# Tuning a nanobody against argininosuccinate lyase

The starting design is a nanobody that sits with all three CDR loops against the strands and loops of its target, argininosuccinate lyase from Pseudomonadota (possibly a single domain of it).

Target sequence: MKTVLRIAALMALTAWSGTAAANTFSLTIVNKTRSVVEAFYTSPVGEDDWEEDMLGDEVIAPGKQKTIRFKDDRNVCKYDMRFEFGGGDLEPLEDTQNLCDLGTYTITE

Starting nanobody: DVQLVESGGGLVQPGGSLRLSCAASGFTSNIRVMGWFRQAPGKEREFIGAIVLKLGITFYAVSVKGRFTISRDNSKNTLYLQMNSLRPEDTAVYYCAALAPYSKSSGYILYWGQGTLVTVSS

Computed backbone of the complex, before any changes:
């Protein structure tokens, strides 16, 4: 049986202090697994369809990271996430987070 | 959605070779895997092989391993099937397929092309 282990999100404490804006934020995905993160899908909570792969044609190799910028006119912070892996034993990882303040999401085995 | 169009089918003699192409269009950015299936008259559709697009890893059915090769053109959403040492048993309609995540509730969906006929006969 293959076990998918899940993250502890490392959160930087932030206060909402900026102007009211469309949700524009950055998220760094840190891959601390032995597998390639092959795809990263998101979708606002309450929507059924996965949106476009946030990695495009790229992947996140074991031990590497990638910073992704979100801009979403829908004023949405809560997203469902799906990570798919290649080159290893990991099952897809799904989670739900408030991405506006998260900063970093670390994937461990 | 995703549209797949196969080409390159035709009549070929036993021992011959043929190269099939599959052009993908539409919402292709979420396609994770592409592959080939075939269906001979009166038989179930049979898996031939597939490629994981980002990693380039290929898989083949035992019946075609060593004779068929899957490749792609990274600059064109085009999948290829090179078929060598063809046998009469390879006569079938060959289908291109693409696998993409669809929705949270439905998981993955497999898109199909219209098929292209390959006939191996003297």
């Amino acid at each position: 049986m293959k076990t998918v282990l899940r993250i502890a999100a490392l959160m930087a404490l932030t206060a909402w202090s900026g102007t009211a804006a469309a949700n524009t934020f950055s998220l760094t995905i840190v891959n601390k697994t032995r597998s390639v993160v092959e795809a990263f899908y998101t979708s606002p909570v309450g929507e059924d369809d996965w949106e476009e792969d946030m990695l495009g044609d790229e992947v996140i190799a074991p031990g590497k990271q990638k910073t992704i910028r979100f801009k979403d006119d829908r004023n949405v912070c809560k997203y469902d996430m799906r990570f798919e892996f290649g080159g290893g034993d990991l099952e897809p990882l799904e989670d739900t987070q408030n991405l506006c303040d998260l900063g970093t999401y670390t994937i461990t085995e | 959605d995703v549209q797949l169009v196969e080409s390159g089918g035709g009549l070929v003699q036993p021992g011959g070779s043929l190269r099939l192409s599959c052009a993908a269009s539409g919402f292709t950015s979420n396609i994770r895997v592409m592959g080939w299936f075939r269906q001979a008259p009166g038989k179930e559709r049979e898996f031939i092989g597939a490629i994981v697009l980002k990693l380039g890893i290929t898989f083949y059915a035992v019946s075609v391993k060593g004779r068929f090769t899957i490749s792609r053109d990274n600059s064109k959403n085009t999948l290829y099937l090179q078929m060598n040492s063809l046998r009469p048993e390879d006569t079938a309609v060959y289908y291109c397929a693409a696998l993409a995540p669809y929705s949270k509730s439905s998981g993955y969906i497999l898109y199909w092309g219209q098929g292209t006929l390959v006939t191996v006969s003297s």

Every structure and binding change here comes from computation, with nothing measured. Residues are numbered sequentially along each chain, without an antibody numbering scheme.

The site is rich in acidic residues. From CDR1, the binder's S29, N30 and R32 meet target residues including E52, Y41 and E38. CDR2 lies by target E38 and the loop from D53 to V59, while CDR3 reaches target Y41, D48, W50, D80 and E84. Each step modifies the best design so far and is compared with it.

## 1. Positions 103 and 108

Could S to F at position 103, with Y to R at position 108, give the binder a tighter hold on the target?

Result: No, a looser hold is predicted. Binder S103 originally hydrogen-bonds to target D48, and binder Y108 to target E84. The variant cannot be placed reliably, so its contacts are unknown. Losing either hydroxyl may matter, but the effects cannot be separated. Neither substitution is kept.

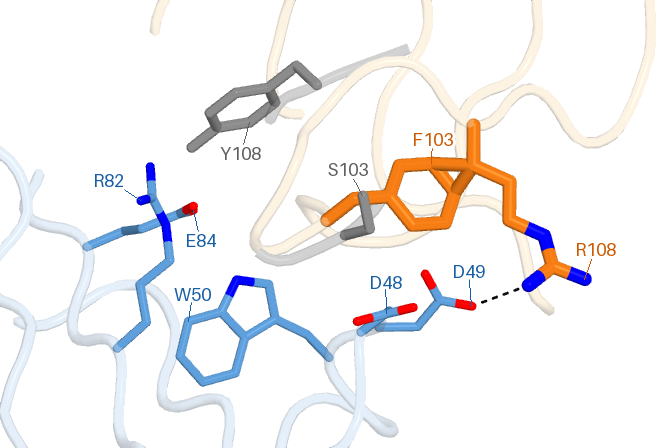
S to F at 103 and Y to R at 108 are shown near target D48 and E84, with old side chains gray, new ones orange and target residues blue. Each close-up shows one of several predicted models, with close polar atoms joined by dashes; some don't hold up in repeat predictions, and the text doesn't count them.

## 2. Position 32

With R to S at position 32, is predicted binding increased, decreased or unchanged?

Result: Decreased. In CDR1, R32 forms salt bridges with target E38 and E84 and rests against target A39. No dependable pose emerges with serine, which is probably too short to span these acids and has no charge to offer them. R32 stays.

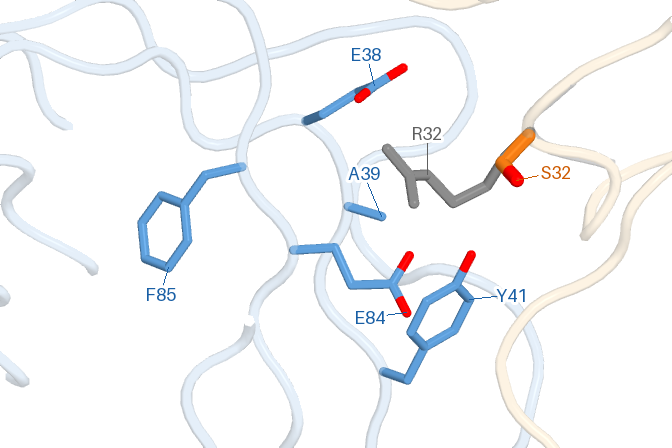
R to S at 32 is overlaid on the earlier pose, beside target E38, A39 and E84.

## 3. Position 104

A quick check on K to F at position 104: gain, loss or wash?

Result: A predicted loss. This CDR3 lysine pairs with target D80, lies against target W50, and hydrogen-bonds to the target's S43 and the backbone of P44 and E47. The variant's placement is uncertain, but a phenyl ring cannot supply those polar side-chain bonds, a likely reason for the drop. K104 stays.

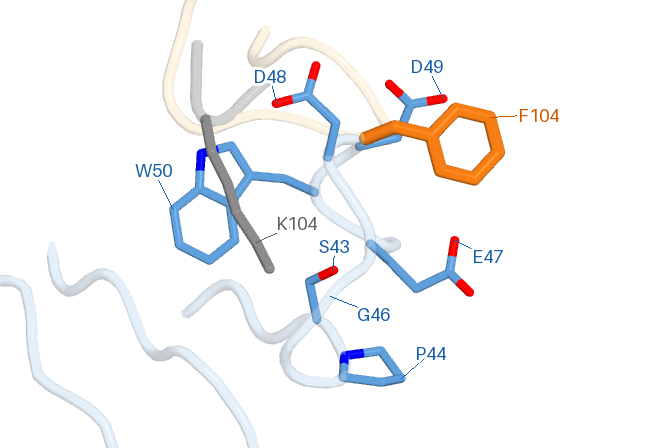
K to F at 104 is overlaid on the earlier pose, among target S43, E47, D48 and W50.

## 4. Position 32

Could R to K at position 32 tighten the binder's hold?

Result: No, the modelled hold is looser. Lysine preserves the positive charge facing target E38 and E84, yet the variant finds no convincing pose and is dropped. Charge alone seems insufficient: arginine's longer reach and broad guanidinium group may be what lets it engage both acids.

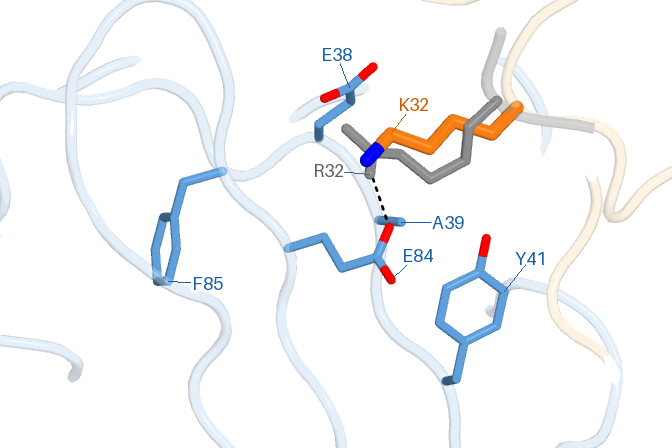
R to K at 32 appears with target E38, A39 and E84.

## 5. Positions 29 and 55

How would you classify binding after S to R at position 29 and L to R at position 55: increased, decreased or unchanged?

Result: About unchanged in the prediction. In CDR1, R29 replaces serine's hydrogen bond to target E52 with a salt bridge. In CDR2, R55 gains a salt bridge to target E38 but gives up leucine's contact with target G86. The new charge pairs may only just repay the cost of shedding water and ordering flexible side chains. Neither is carried forward.

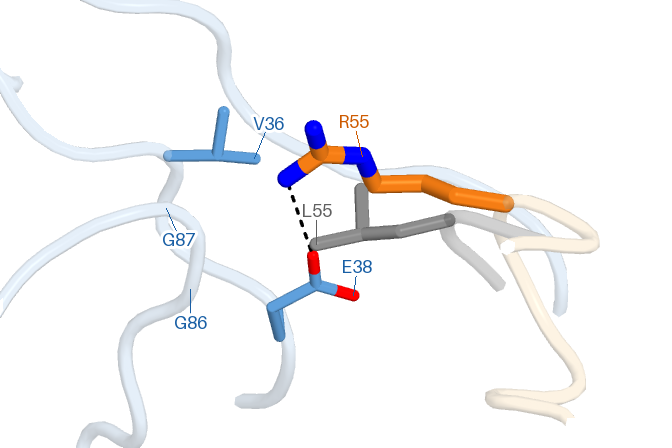
L to R at 55 appears with target V36, E38, G86 and G87.

## 6. Positions 30 and 105

Is N to H at position 30, with S to G at position 105, a gain, a loss or a wash?

Result: A predicted wash. Binder N30 touches target Y41 and E52 and bonds to the backbone of target D53. Histidine bonds instead to the target backbone at E51 and E52, and adds contact with target W50. In CDR3, G105 loses serine's hydrogen bonds to target D48, and binder S103 also lets go of that residue. Gains and losses may cancel, and the starting design stands.

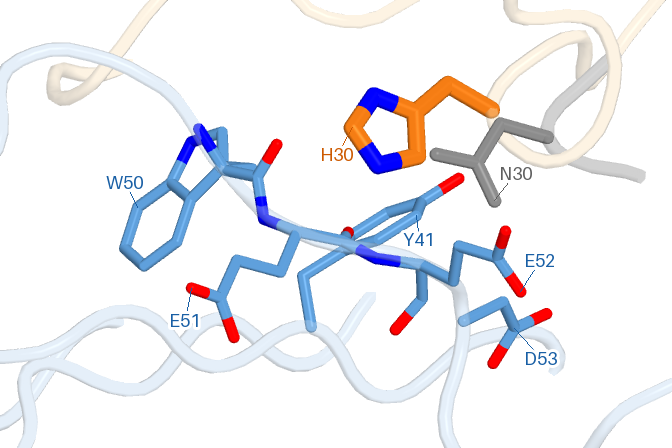
N to H at 30 appears with target Y41 and W50 through D53.

## 7. Position 102

Could Y to T at position 102 give a tighter hold?

Result: No, the computed hold stays similar. This CDR3 tyrosine only grazes target D49 and W50. With threonine, the main chain bonds to that of target W50, while binder S103 loses its hydrogen bond to target D48. The ring apparently contributes little, but the substitution is not adopted.

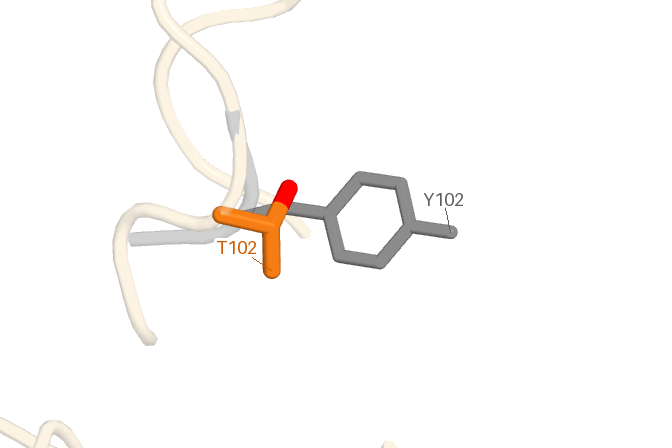
Y to T at 102 is shown with no target residue near enough to draw.

## 8. Positions 54 and 104

Do K to N at position 54 and K to L at position 104 leave predicted binding increased, decreased or unchanged?

Result: Decreased. In CDR2, K54 pairs with target D53 and bonds to the target backbone at E38, G56 and E58, while binder K104 pairs with target D80. The variant has no trustworthy pose. Removing two positive charges from an acidic site plausibly hurts, though the share due to position 54 is unknown. Both lysines stay.

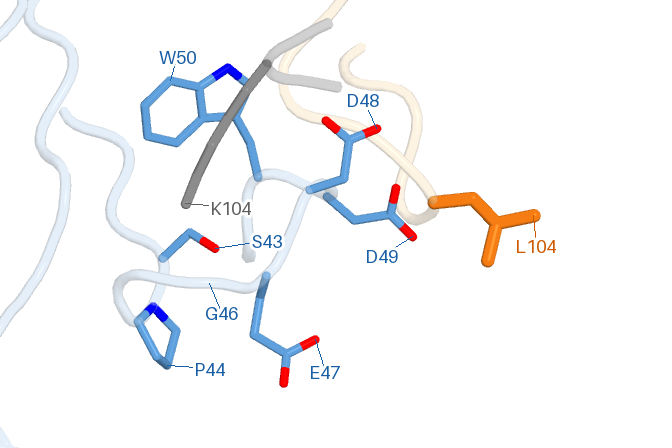
K to L at 104 is overlaid on the earlier pose, near target S43, E47, D48 and W50.

## 9. Position 32

A quick check on R to Y at position 32: gain, loss or wash?

Result: A computed loss. Tyrosine is large and can donate a hydrogen bond, but it cannot form arginine's salt bridges with target E38 and E84. Its position is unresolved, so we can only infer that bulk does not replace charge. The substitution is discarded.

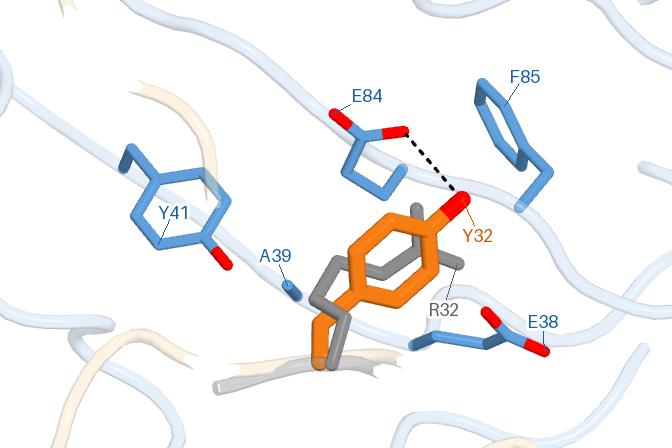
R to Y at 32 appears with target E38, Y41 and E84.

## 10. Position 32

Could R to N at position 32 strengthen the hold?

Result: No, a looser hold is expected. Asparagine's short, neutral amide is probably a poor match for target E38 and E84, although the model settles on no reliable arrangement. The starting sequence remains the best design so far.

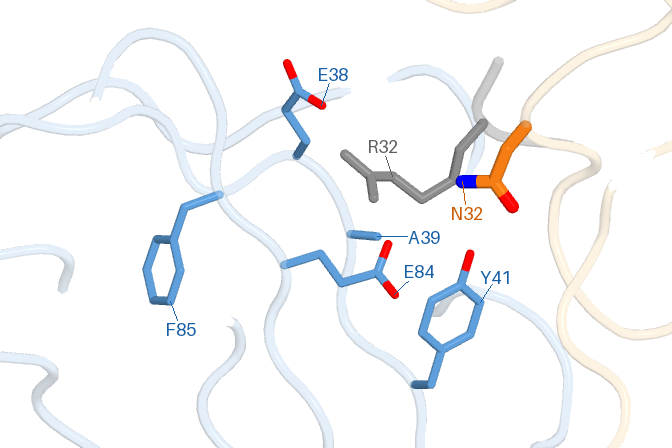
R to N at 32 appears with target E38, E84 and F85.

## 11. Position 101

With P to L at position 101, is predicted binding increased, decreased or unchanged?

Result: Greatly increased. This CDR3 proline touches only target Y41, whereas leucine reaches target Y41, W50 and R82. Binder N30 loses its contact with target E52. Leucine likely helps by covering more of an aromatic patch amid the acids, and releasing proline's backbone constraint may contribute. This becomes the best design so far.

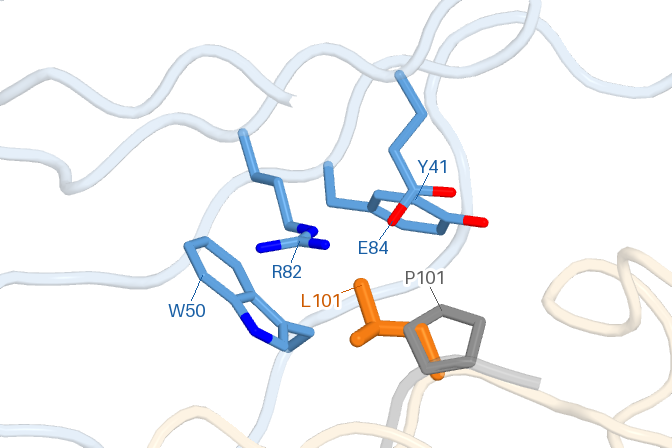
P to L at 101 appears with target Y41, W50 and R82.

## 12. Positions 102 and 105

Is Y to K at position 102, with S to T at position 105, a gain, a loss or a wash?

Result: A predicted gain. Binder Y102 by now has a main-chain hydrogen bond with target W50. Lysine keeps it and adds a salt bridge to target D49, which binder S103 also comes to touch. Threonine preserves serine's bonds to target D48. The contacts point toward the lysine, though this step does not isolate it. Both substitutions are carried forward.

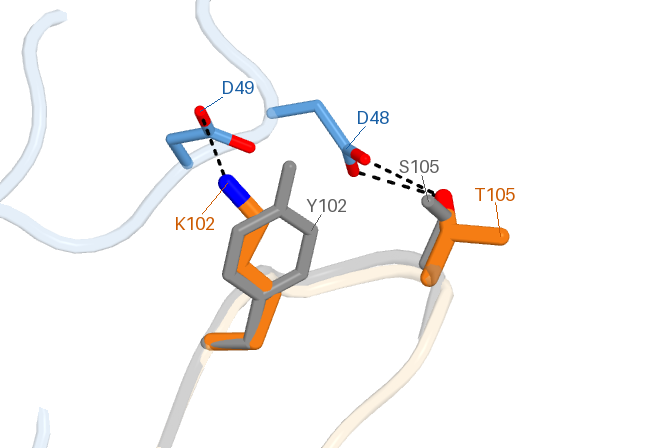
Y to K at 102 and S to T at 105 appear with target D48 and D49.

## 13. Position 30

Could N to G at position 30 give the binder a tighter hold?

Result: No, the predicted hold is far looser. In the best design so far, N30 lies against target Y41 and bonds to the target backbone at E51 and D53. Glycine makes no lasting contact, and binder K102 loses its main-chain bond to target W50. A side chain here may both grip the target and steady the neighboring loop. N30 stays.

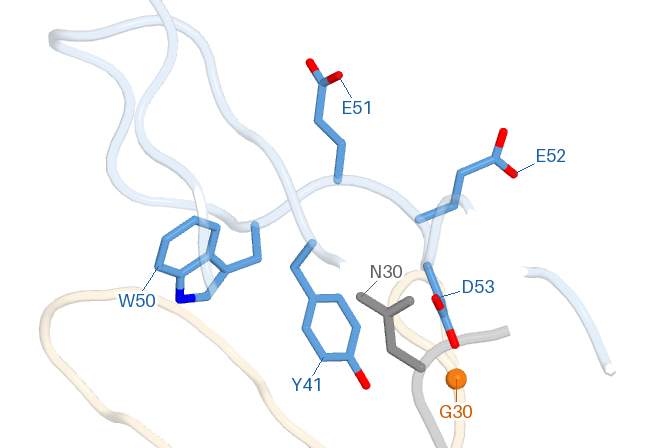
N to G at 30 appears with target Y41, E51 and D53.

## 14. Position 102

Does K to I at position 102 leave binding increased, decreased or unchanged?

Result: Decreased, by prediction. Isoleucine retains the main-chain bond to target W50 but loses the salt bridge to target D49, and binder S103 disengages from target D48 and D49. Extra packing by binder L101 and K104 apparently does not compensate. K102 stays.

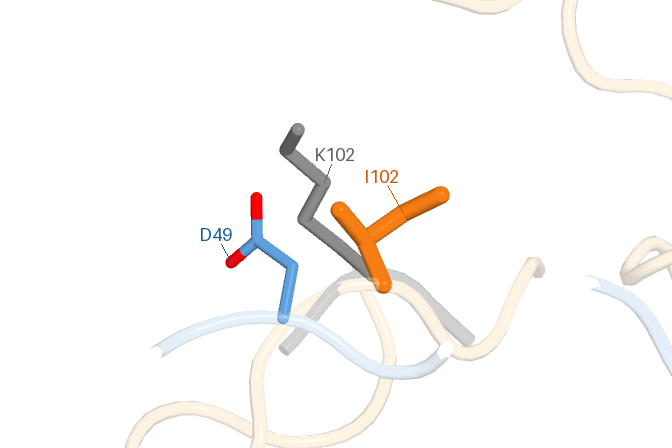
K to I at 102 appears beside target D49.

## 15. Positions 104 and 108

A quick check on K to L at position 104 with Y to K at position 108: gain, loss or wash?

Result: A large predicted loss. Leucine cannot reproduce lysine's bonds to target S43 and D80, and the tyrosine that meets target E84 is also gone. With no credible pose, the effects cannot be apportioned, but moving the positive charge along CDR3 does not appear to preserve its benefit. Neither substitution is kept.

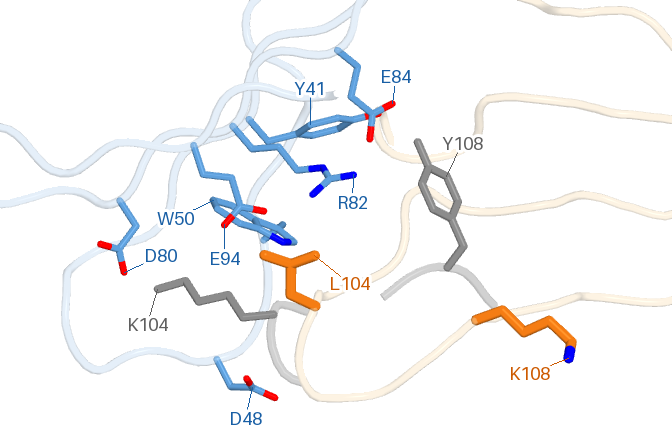
K to L at 104 and Y to K at 108 are overlaid on the earlier pose, near target W50, D80 and E84.

## 16. Position 102

Could K to N at position 102 tighten the hold?

Result: No, the modelled hold is looser. Asparagine keeps the main-chain bond to target W50, but target D49 loses both its salt bridge and its contact with binder S103. Since polar and nonpolar replacements both fall short, lysine's charge is probably what counts. K102 is retained.

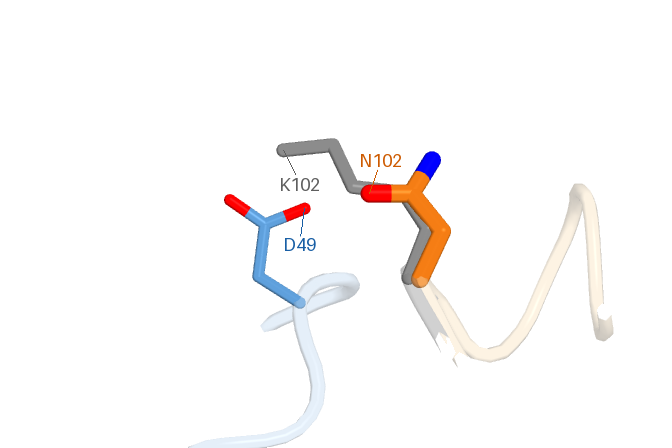
K to N at 102 appears beside target D49.

## The resulting design

The best design overall carries P to L at position 101, Y to K at position 102 and S to T at position 105. It is predicted to bind far better than the start, with moderate confidence in the modelled interface.

Final nanobody: DVQLVESGGGLVQPGGSLRLSCAASGFTSNIRVMGWFRQAPGKEREFIGAIVLKLGITFYAVSVKGRFTISRDNSKNTLYLQMNSLRPEDTAVYYCAALALKSKTSGYILYWGQGTLVTVSS

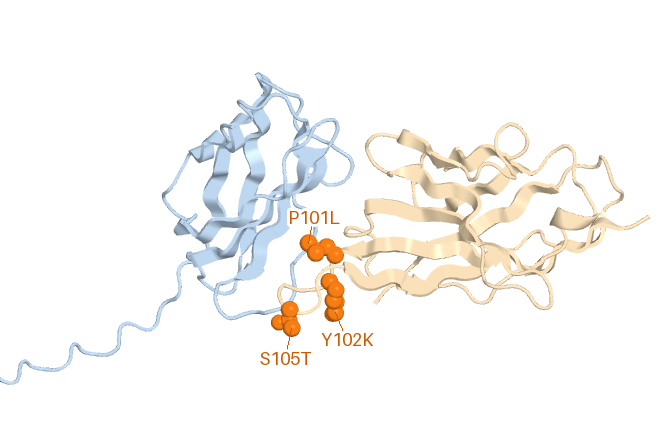
The whole complex shows the target in pale blue and the binder in pale orange, with side chains that differ from the start as orange spheres.

## What this target wants

The predictions favor well-placed positive charges around a hydrophobic contact. Binder L101 covers target Y41 and W50. Around it, binder R32 pairs with target E38 and E84, binder K104 with target D80, and binder K102 with target D49. Binder K54 and Y108 also make polar contacts, though neither is tested alone.

They also favor a side chain at binder position 30 that can hydrogen-bond to the target backbone, as asparagine and histidine do. Small hydroxyl residues at binder positions 103 and 105 appear to suit target D48.

On this evidence, avoid glycine at 30, hydrophobic residues at 104, a neutral residue at 102, and replacing R32, even with lysine. Extra arginines at 29 and 55 together bring no predicted gain, so where a charge sits seems to matter more than how much charge the binder carries.